Client: The target is Sigma 54 modulation protein / S30EA ribosomal protein, from Rhodobacterales.

Target sequence: MQIQVNTDNFIHGDERVIEVAKAAVLNDLGHMDERLTRIEVHLKDQNAEKHGPDHILCTIEARPRGMDPMSAHHGAADIQAALKGSAKKLRTRLSSVFEKASAHR

Starting nanobody sequence: QVQLQESGGGLVQPGGSLRLSCAASGFTLSDYSMSWVRQAPGEGREWVSYISRRGSIIYYADSVKGRFTIARDNVKNTLYLLMDSLKSDDTAVYYCAREESRRTKTQYQSKSFVWGQGTQVTVSS

Folding the sequences together gives this model.
């Protein structure tokens, strides 16, 4: 699968952020590699729009083969936590959809 | 010019160990994220392990966690996969892969991979 990582102007998209994002995707979605064509990760700092401890929003969109894209999001206080939460939620959703697709044949 | 050459495969009994090597030429290993990928006959590819270009992020597939170790020797420009407690399900051709990517200030995209020729690992009694 291909991985794309997008950040906003308030998050440095440096090498460390890219590596953490890739690790989060691989940890939760890597076993689905054959069933996914593309993963898009979006990181946004919400401090300009939101006051609070969970100012980092991560949204991950997956593109399964032959299926509509689907996504999940998670807000957290830091980038790694936001990534992990979003990837775990997306794993759960994809697993459910893949199970239903196999049962329907 | 860019080449990846795997070696160290072979026939081994269950419970045995192997060390795979991936010698890189034409580029510097530490400039790239590197992976080990395996393919058993009649099956799709499985991403077995990954190491980031700075070596700070490492991934293992659930099927190999605790048994396999990815390592990199930047002086020898060589990537390793140390495989312990081998099982018949580990029988596959093992490839090392170099990630090709594009990066800007706010966007990273993986584009493709450069693949080695593969080395056969066979685990059987």
């Amino acid at each position: 699968m291909q991985i794309q990582v997008n950040t906003d102007n308030f998050i440095h998209g440096d090498e460390r952020v890219i590596e953490v994002a890739k690790a989060a995707v691989l940890n939760d979605l890597g076993h689905m590699d054959e069933r996914l064509t593309r993963i898009e990760v979006h990181l946004k700092d919400q401090n300009a729009e939101k006051h609070g401890p969970d100012h980092i929003l991560c949204t991950i969109e997956a593109r399964p083969r032959g299926m509509d894209p689907m996504s999940a999001h998670h807000g957290a206080a830091d980038i790694q936590a936001a990534l992990k939460g979003s990837a775990k939620k997306l794993r759960t959703r994809l697993s459910s959809v893949f199970e239903k697709a196999s049962a329907h044949r | 010019q860019v080449q990846l050459q795997e070696s160290g495969g072979g026939l081994v009994q269950p419970g045995g160990s192997l060390r795979l090597s991936c010698a890189a030429s034409g580029f510097t290993l530490s400039d790239y994220s590197m992976s080990w990928v395996r393919q058993a006959p009649g099956e799709g590819r499985e991403w077995v392990s990954y190491i980031s270009r700075r070596g700070s992020i490492i991934y293992y597939a659930d099927s190999v966690k605790g048994r396999f170790t990815i390592a990199r020797d930047n002086v020898k420009n060589t990537l390793y996969l140390l495989m312990d407690s081998l099982k018949s399900d580990d029988t596959a051709v093992y490839y090392c892969a170099r990630e090709e990517s594009r990066r800007t200030k706010t966007q990273y995209q993986s584009k493709s991979f450069v693949w080695g020729q593969g080395t056969q690992v066979t685990v059987s009694s």

Consultant: Every structure and binding outcome here is a computational prediction, with no assay behind it.

Client: The first candidate changes the nanobody's R to Y at position 54 in CDR2 and E to S at position 99 in CDR3. How does it fare?

Consultant: It ranks lower than the starting design, which remains the parent. Both mutations remove a charge, but neither design has a reliable placement on the target, so contacts cannot explain the drop.

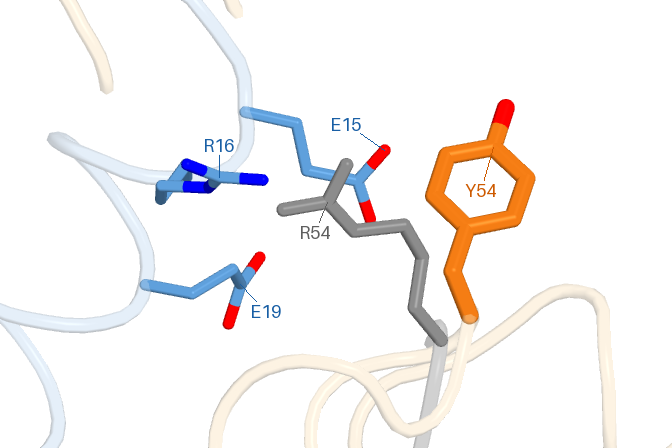
R to Y at position 54 with target E15, R16 and E19, showing the old side chain in gray, the new in orange and target residues in blue. In every panel, a dashed line is a polar contact in that particular model; the description keeps to bonds found in a majority of the models.

Client: What about Y to V at position 59 in CDR2 and Q to I at position 109 in CDR3?

Consultant: Predicted affinity increases greatly, making this the parent. A defined complex emerges: binder V59 rests against the target's helix at A23, L26 and N27, and binder I109 against its strand at Q2 and Q4. Valine may fit where tyrosine is too bulky, and isoleucine generally favors strands, but their contributions cannot be separated.

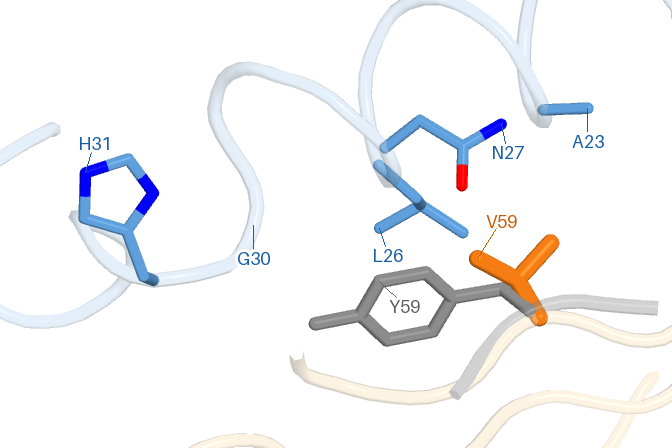
Y to V at position 59, with target A23, L26, N27, G30 and H31.

Client: And Y to Q at position 50, I to L at position 58 and T to N at position 106?

Consultant: That underperforms the parent in silico. Binder position 50 trades contacts with target K22 and L26 for a hydrogen bond to E19. Position 106 keeps its backbone pairing with target T7 and adds a bond there, while 58 makes no lasting contact either way. Losses elsewhere, including binder D62's salt bridge to target R91, may outweigh the gains.

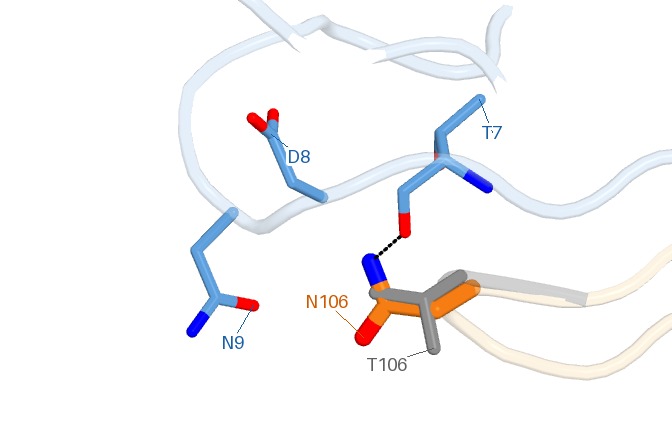
T to N at position 106, with target T7, D8 and N9.

Client: How about I to V at position 57, V to I at position 59 and Q to F at position 107?

Consultant: It ranks far lower, with no dependable binding geometry. In the parent, I57 and V59 lie against the target helix, and Q107 hydrogen-bonds to target N6. Phenylalanine's side chain cannot make that bond, though either CDR2 mutation could also contribute.

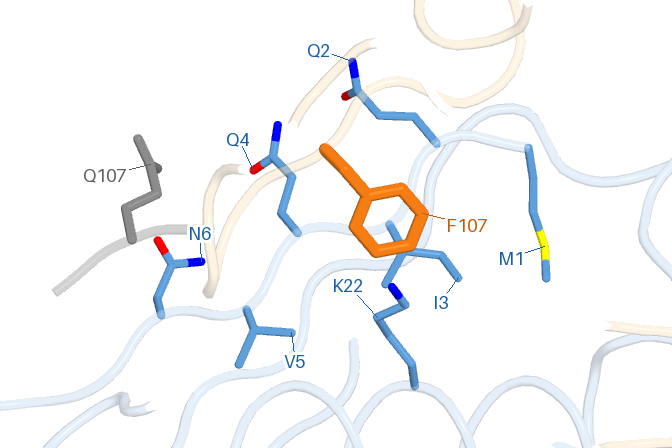
Q to F at position 107, overlaid on the parent's pose, with target M1 through N6 and K22.

Client: What happens with S to H at position 56, V to H at position 59 and E to D at position 99?

Consultant: Predicted affinity decreases sharply, and the placement becomes uncertain. The parent's S56 hydrogen-bonds to target E19, and its E99 forms a salt bridge with target K22. The histidines may crowd the helix, and the shorter aspartate may reach the lysine poorly.

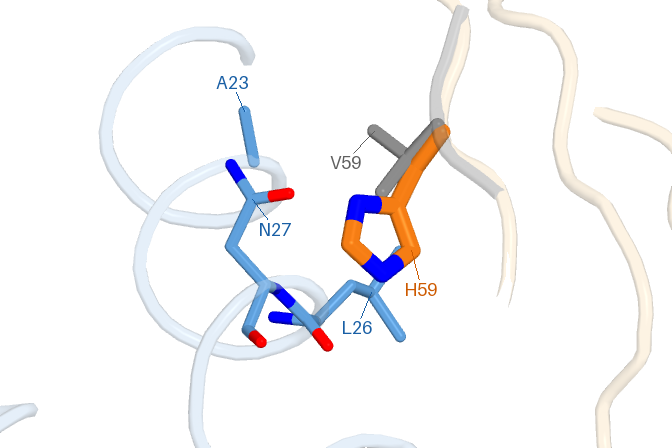
V to H at position 59, overlaid on the parent's pose, with target A23, L26 and N27.

Client: And T to G at position 106, Q to K at position 107 and Y to P at position 108?

Consultant: This underperforms badly in silico and has no settled pose. The parent's T106 and Y108 pair backbone to backbone with target T7 and V5, like neighboring strands in a sheet. Proline lacks the amide hydrogen used in such pairing and glycine adds flexibility, so the arrangement may unravel. Lysine may also forfeit the bond to target N6.

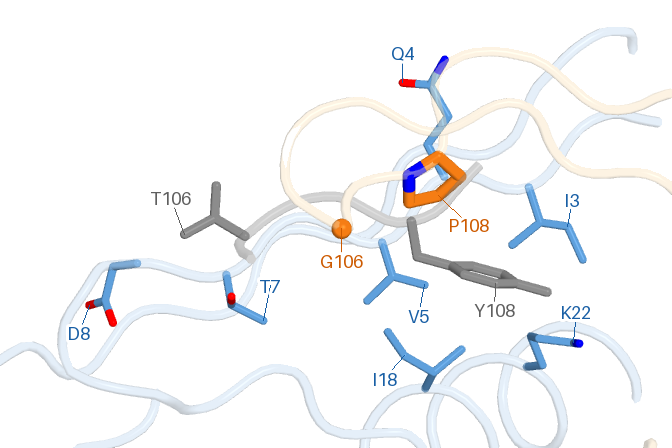
Y to P at position 108 and T to G at position 106, on the parent's pose, with target V5, T7, I18 and K22.

Client: What about Y to Q at position 50, V to M at position 59 and T to N at position 106?

Consultant: It outperforms the parent in silico and replaces it. Binder Q50 gives up tyrosine's contacts with target K22 and L26 but hydrogen-bonds to both the side chain and backbone of E19. Binder M59 covers target E19, V20 and A23, a shift along the helix from valine's patch. Binder N106 keeps its pairing with target T7 and adds a bond to N9.

The mutations at 50 and 106 also occur in the lower-ranked candidate carrying L58, so the difference lies in gaining M59, keeping I58, or both.

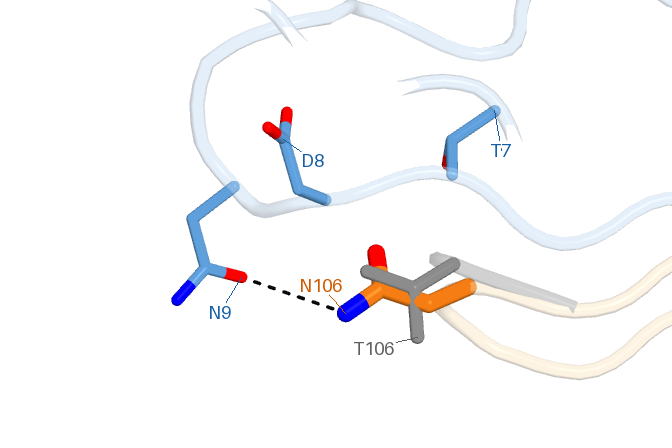
T to N at position 106, beside target T7, D8 and N9.

Client: From that parent, what do Q to Y at position 50 and N to G at position 106 do?

Consultant: Predicted affinity decreases steeply, leaving no trustworthy pose. The side chains bonding to target E19 and N9 are both replaced. Since Y50 is compatible with a defined complex in the previous parent, I suspect glycine's flexibility or a poor match between binder Y50 and M59.

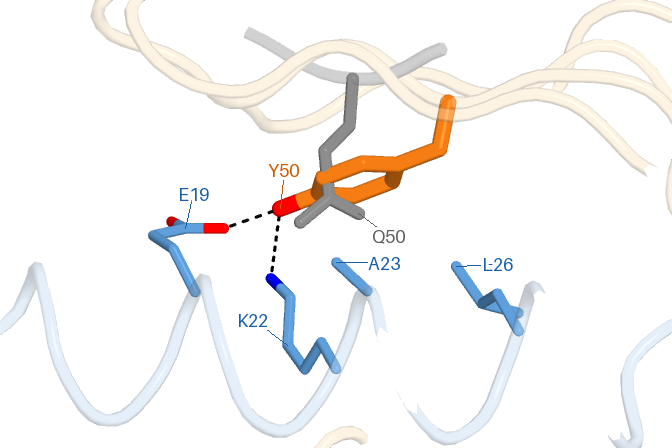
Q to Y at position 50, with target E19, K22, A23 and L26.

Client: How about S to I at position 52, I to F at position 57 and Y to P at position 108?

Consultant: The candidate ranks much lower and cannot be placed reliably. The parent's S52 hydrogen-bonds to target E15, while its I57 nestles against target E15, R16 and E19. Losing the hydroxyl and adding bulk may spoil that fit, and proline again threatens the strand pairing.

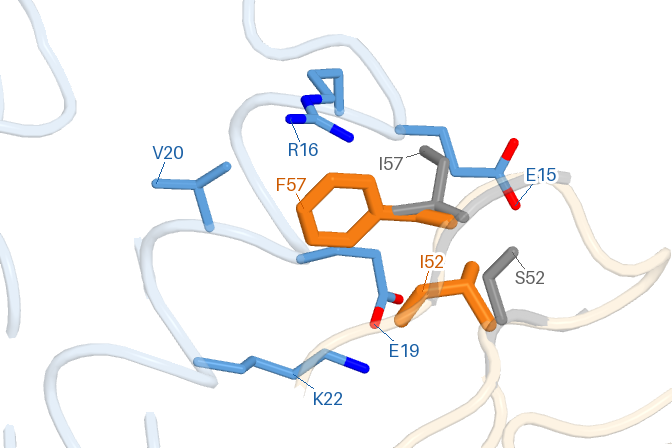
I to F at position 57 and S to I at position 52, on the parent's pose, with target E15, R16 and E19.

Client: And S to D at position 33 in CDR1, with K to N at position 111?

Consultant: In silico, it underperforms by a wide margin. Binder S33 only grazes target E19 and K22. Aspartate gains a salt bridge to K22 but brings negative charge beside E19, and binder Q50 loses its bonds there. That plausibly costs more than binder N111 gains from closer contact with target Q2.

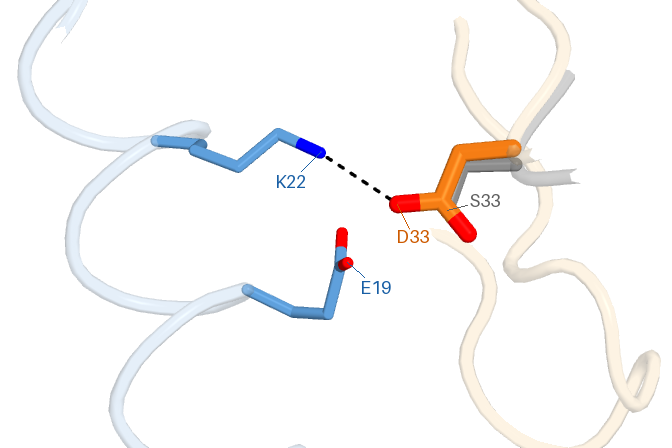
S to D at position 33, with target E19 and K22.

Client: What of S to T at position 52 and Y to I at position 108?

Consultant: It ranks far below the parent, without a clear docking arrangement. Binder Y108 lies against target I18 and K22 and hydrogen-bonds to that lysine. Isoleucine can still pair through its backbone, so the ring and hydroxyl may matter in themselves, although threonine's extra methyl could also crowd position 52.

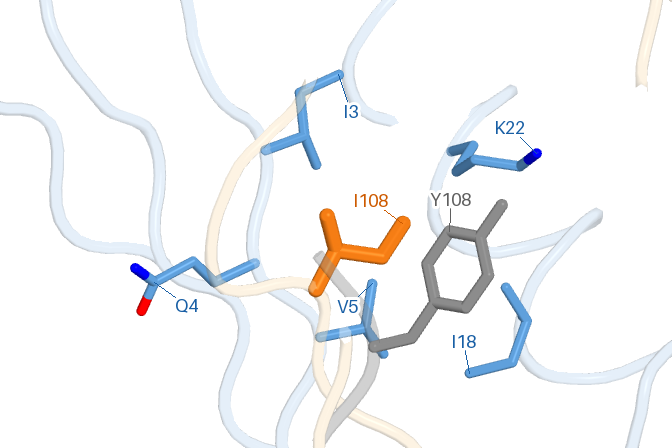
Y to I at position 108, on the parent's pose, with target V5, I18 and K22.

Client: How do S to E at position 33 and Q to R at position 50 fare?

Consultant: Predicted affinity decreases greatly. Binder E33 forms a salt bridge with target K22 but sits near E19. Binder R50 replaces glutamine's hydrogen bonds with a salt bridge to target E19 but sits near K22. With opposite target charges so close together, each attraction seems to bring a repulsion.

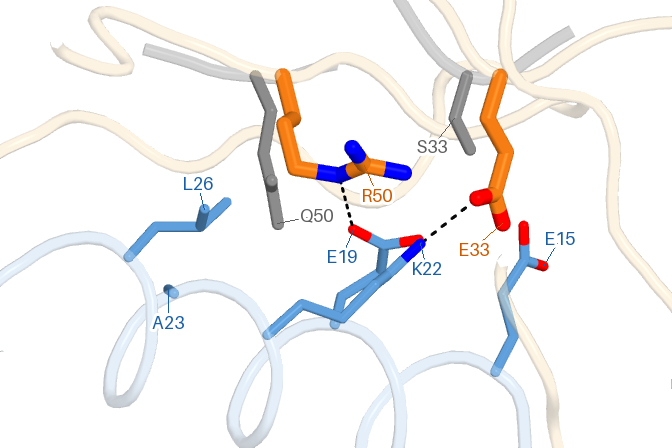
Q to R at position 50 and S to E at position 33, with target E19 and K22.

Client: And S to T at position 33, S to T at position 56 and S to Y at position 110?

Consultant: This strongly underperforms in silico. Binder Y110 keeps the backbone pairing with target I3 and adds contacts with I3, K22 and L26, while position 33 stays marginal. However, binder positions 52 and 56 lose their hydrogen bonds to target E15, and Q50 loses its bond to the target backbone. The added surface apparently cannot compensate.

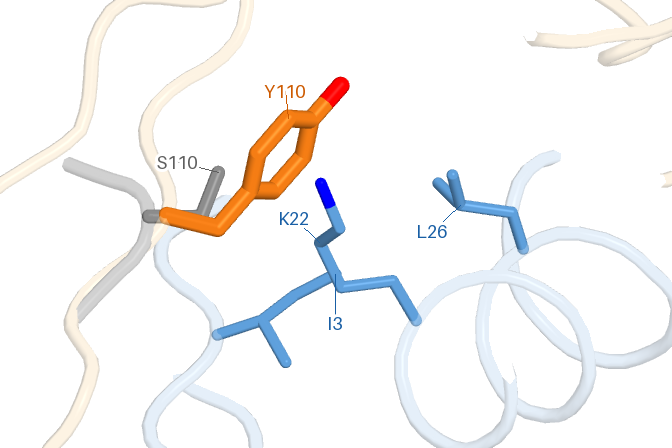
S to Y at position 110, with target I3, K22 and L26.

Client: What about S to R at position 52, E to W at position 99 and Q to Y at position 107?

Consultant: It ranks much lower. Binder R52 gains a salt bridge to target E15, and W99 contacts target I3, K22 and L26. Yet position 99 loses its salt bridge to K22, 107 its hydrogen bonds to target Q4 and N6, and Q50 its bond to the target backbone. Those polar links may be worth more than aromatic contact.

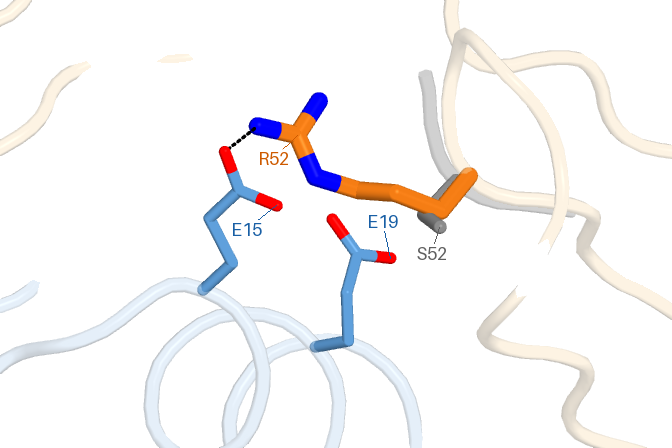
S to R at position 52, with target E15 and E19.

Client: And Q to V at position 50 with K to W at position 111?

Consultant: Predicted affinity decreases substantially. Binder V50 merely brushes target E19 and cannot reproduce glutamine's hydrogen bonds, while position 111 stays at the fringe of target M1 and Q2. Losing Q50 is the likelier cause, though it is not isolated.

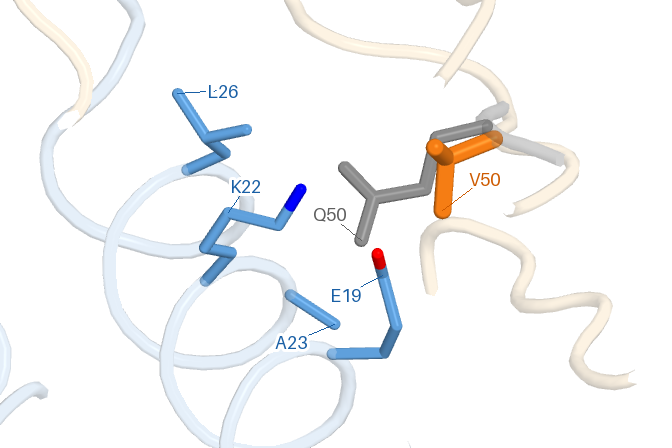
Q to V at position 50, with target E19, K22, A23 and L26.

Client: How about N to G at position 106, Y to P at position 108 and F to D at position 113?

Consultant: It ranks far lower, and its placement is unresolved. Glycine and proline probably disrupt pairing with target T7 and V5, and they remove side chains that reach target N9, I18 and K22. Binder F113 has no persistent target contact, so its role is unclear.

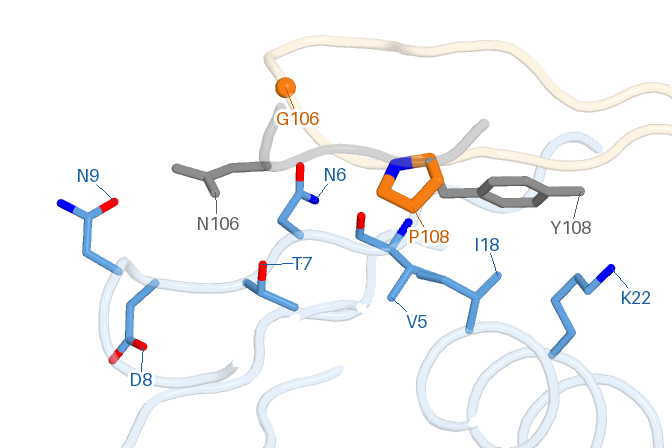
Y to P at position 108 and N to G at position 106, on the parent's pose, with target V5, T7, N9, I18 and K22.

Client: Which design is best overall?

Consultant: The current parent, which ranks far higher than the start. It carries Y to Q at position 50, Y to M at position 59 by way of valine, T to N at position 106 and Q to I at position 109.

Its sequence: QVQLQESGGGLVQPGGSLRLSCAASGFTLSDYSMSWVRQAPGEGREWVSQISRRGSIIMYADSVKGRFTIARDNVKNTLYLLMDSLKSDDTAVYYCAREESRRTKNQYISKSFVWGQGTQVTVSS

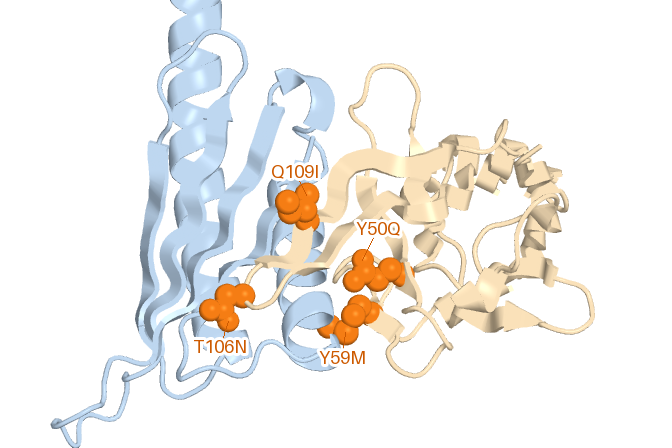
The whole final complex, with the target pale blue, the binder pale orange and side chains that differ from the start as orange spheres.

Client: What does this target want from a binder?

Consultant: The predictions favor gripping both its strand and its helix, though grouped mutations make individual preferences tentative. Along the strand, binder positions 106, 108 and 110 pair with the backbones of target T7, V5 and I3. Amide side chains at 106 and 107 add hydrogen bonds, isoleucine suits 109, and tyrosine at 108 reaches across to target I18 and K22.

Along the helix, they favor neutral glutamine at binder position 50 for target E19, small serines at 52 and 56 for target E15, and glutamate at 99 for target K22. Binder W47, I57 and M59 supply hydrophobic contact.

They disfavor glycine or proline in the pairing stretch, new charges at binder positions 33 or 50 beside target E19 and K22, and bulk gained at the expense of hydrogen bonds.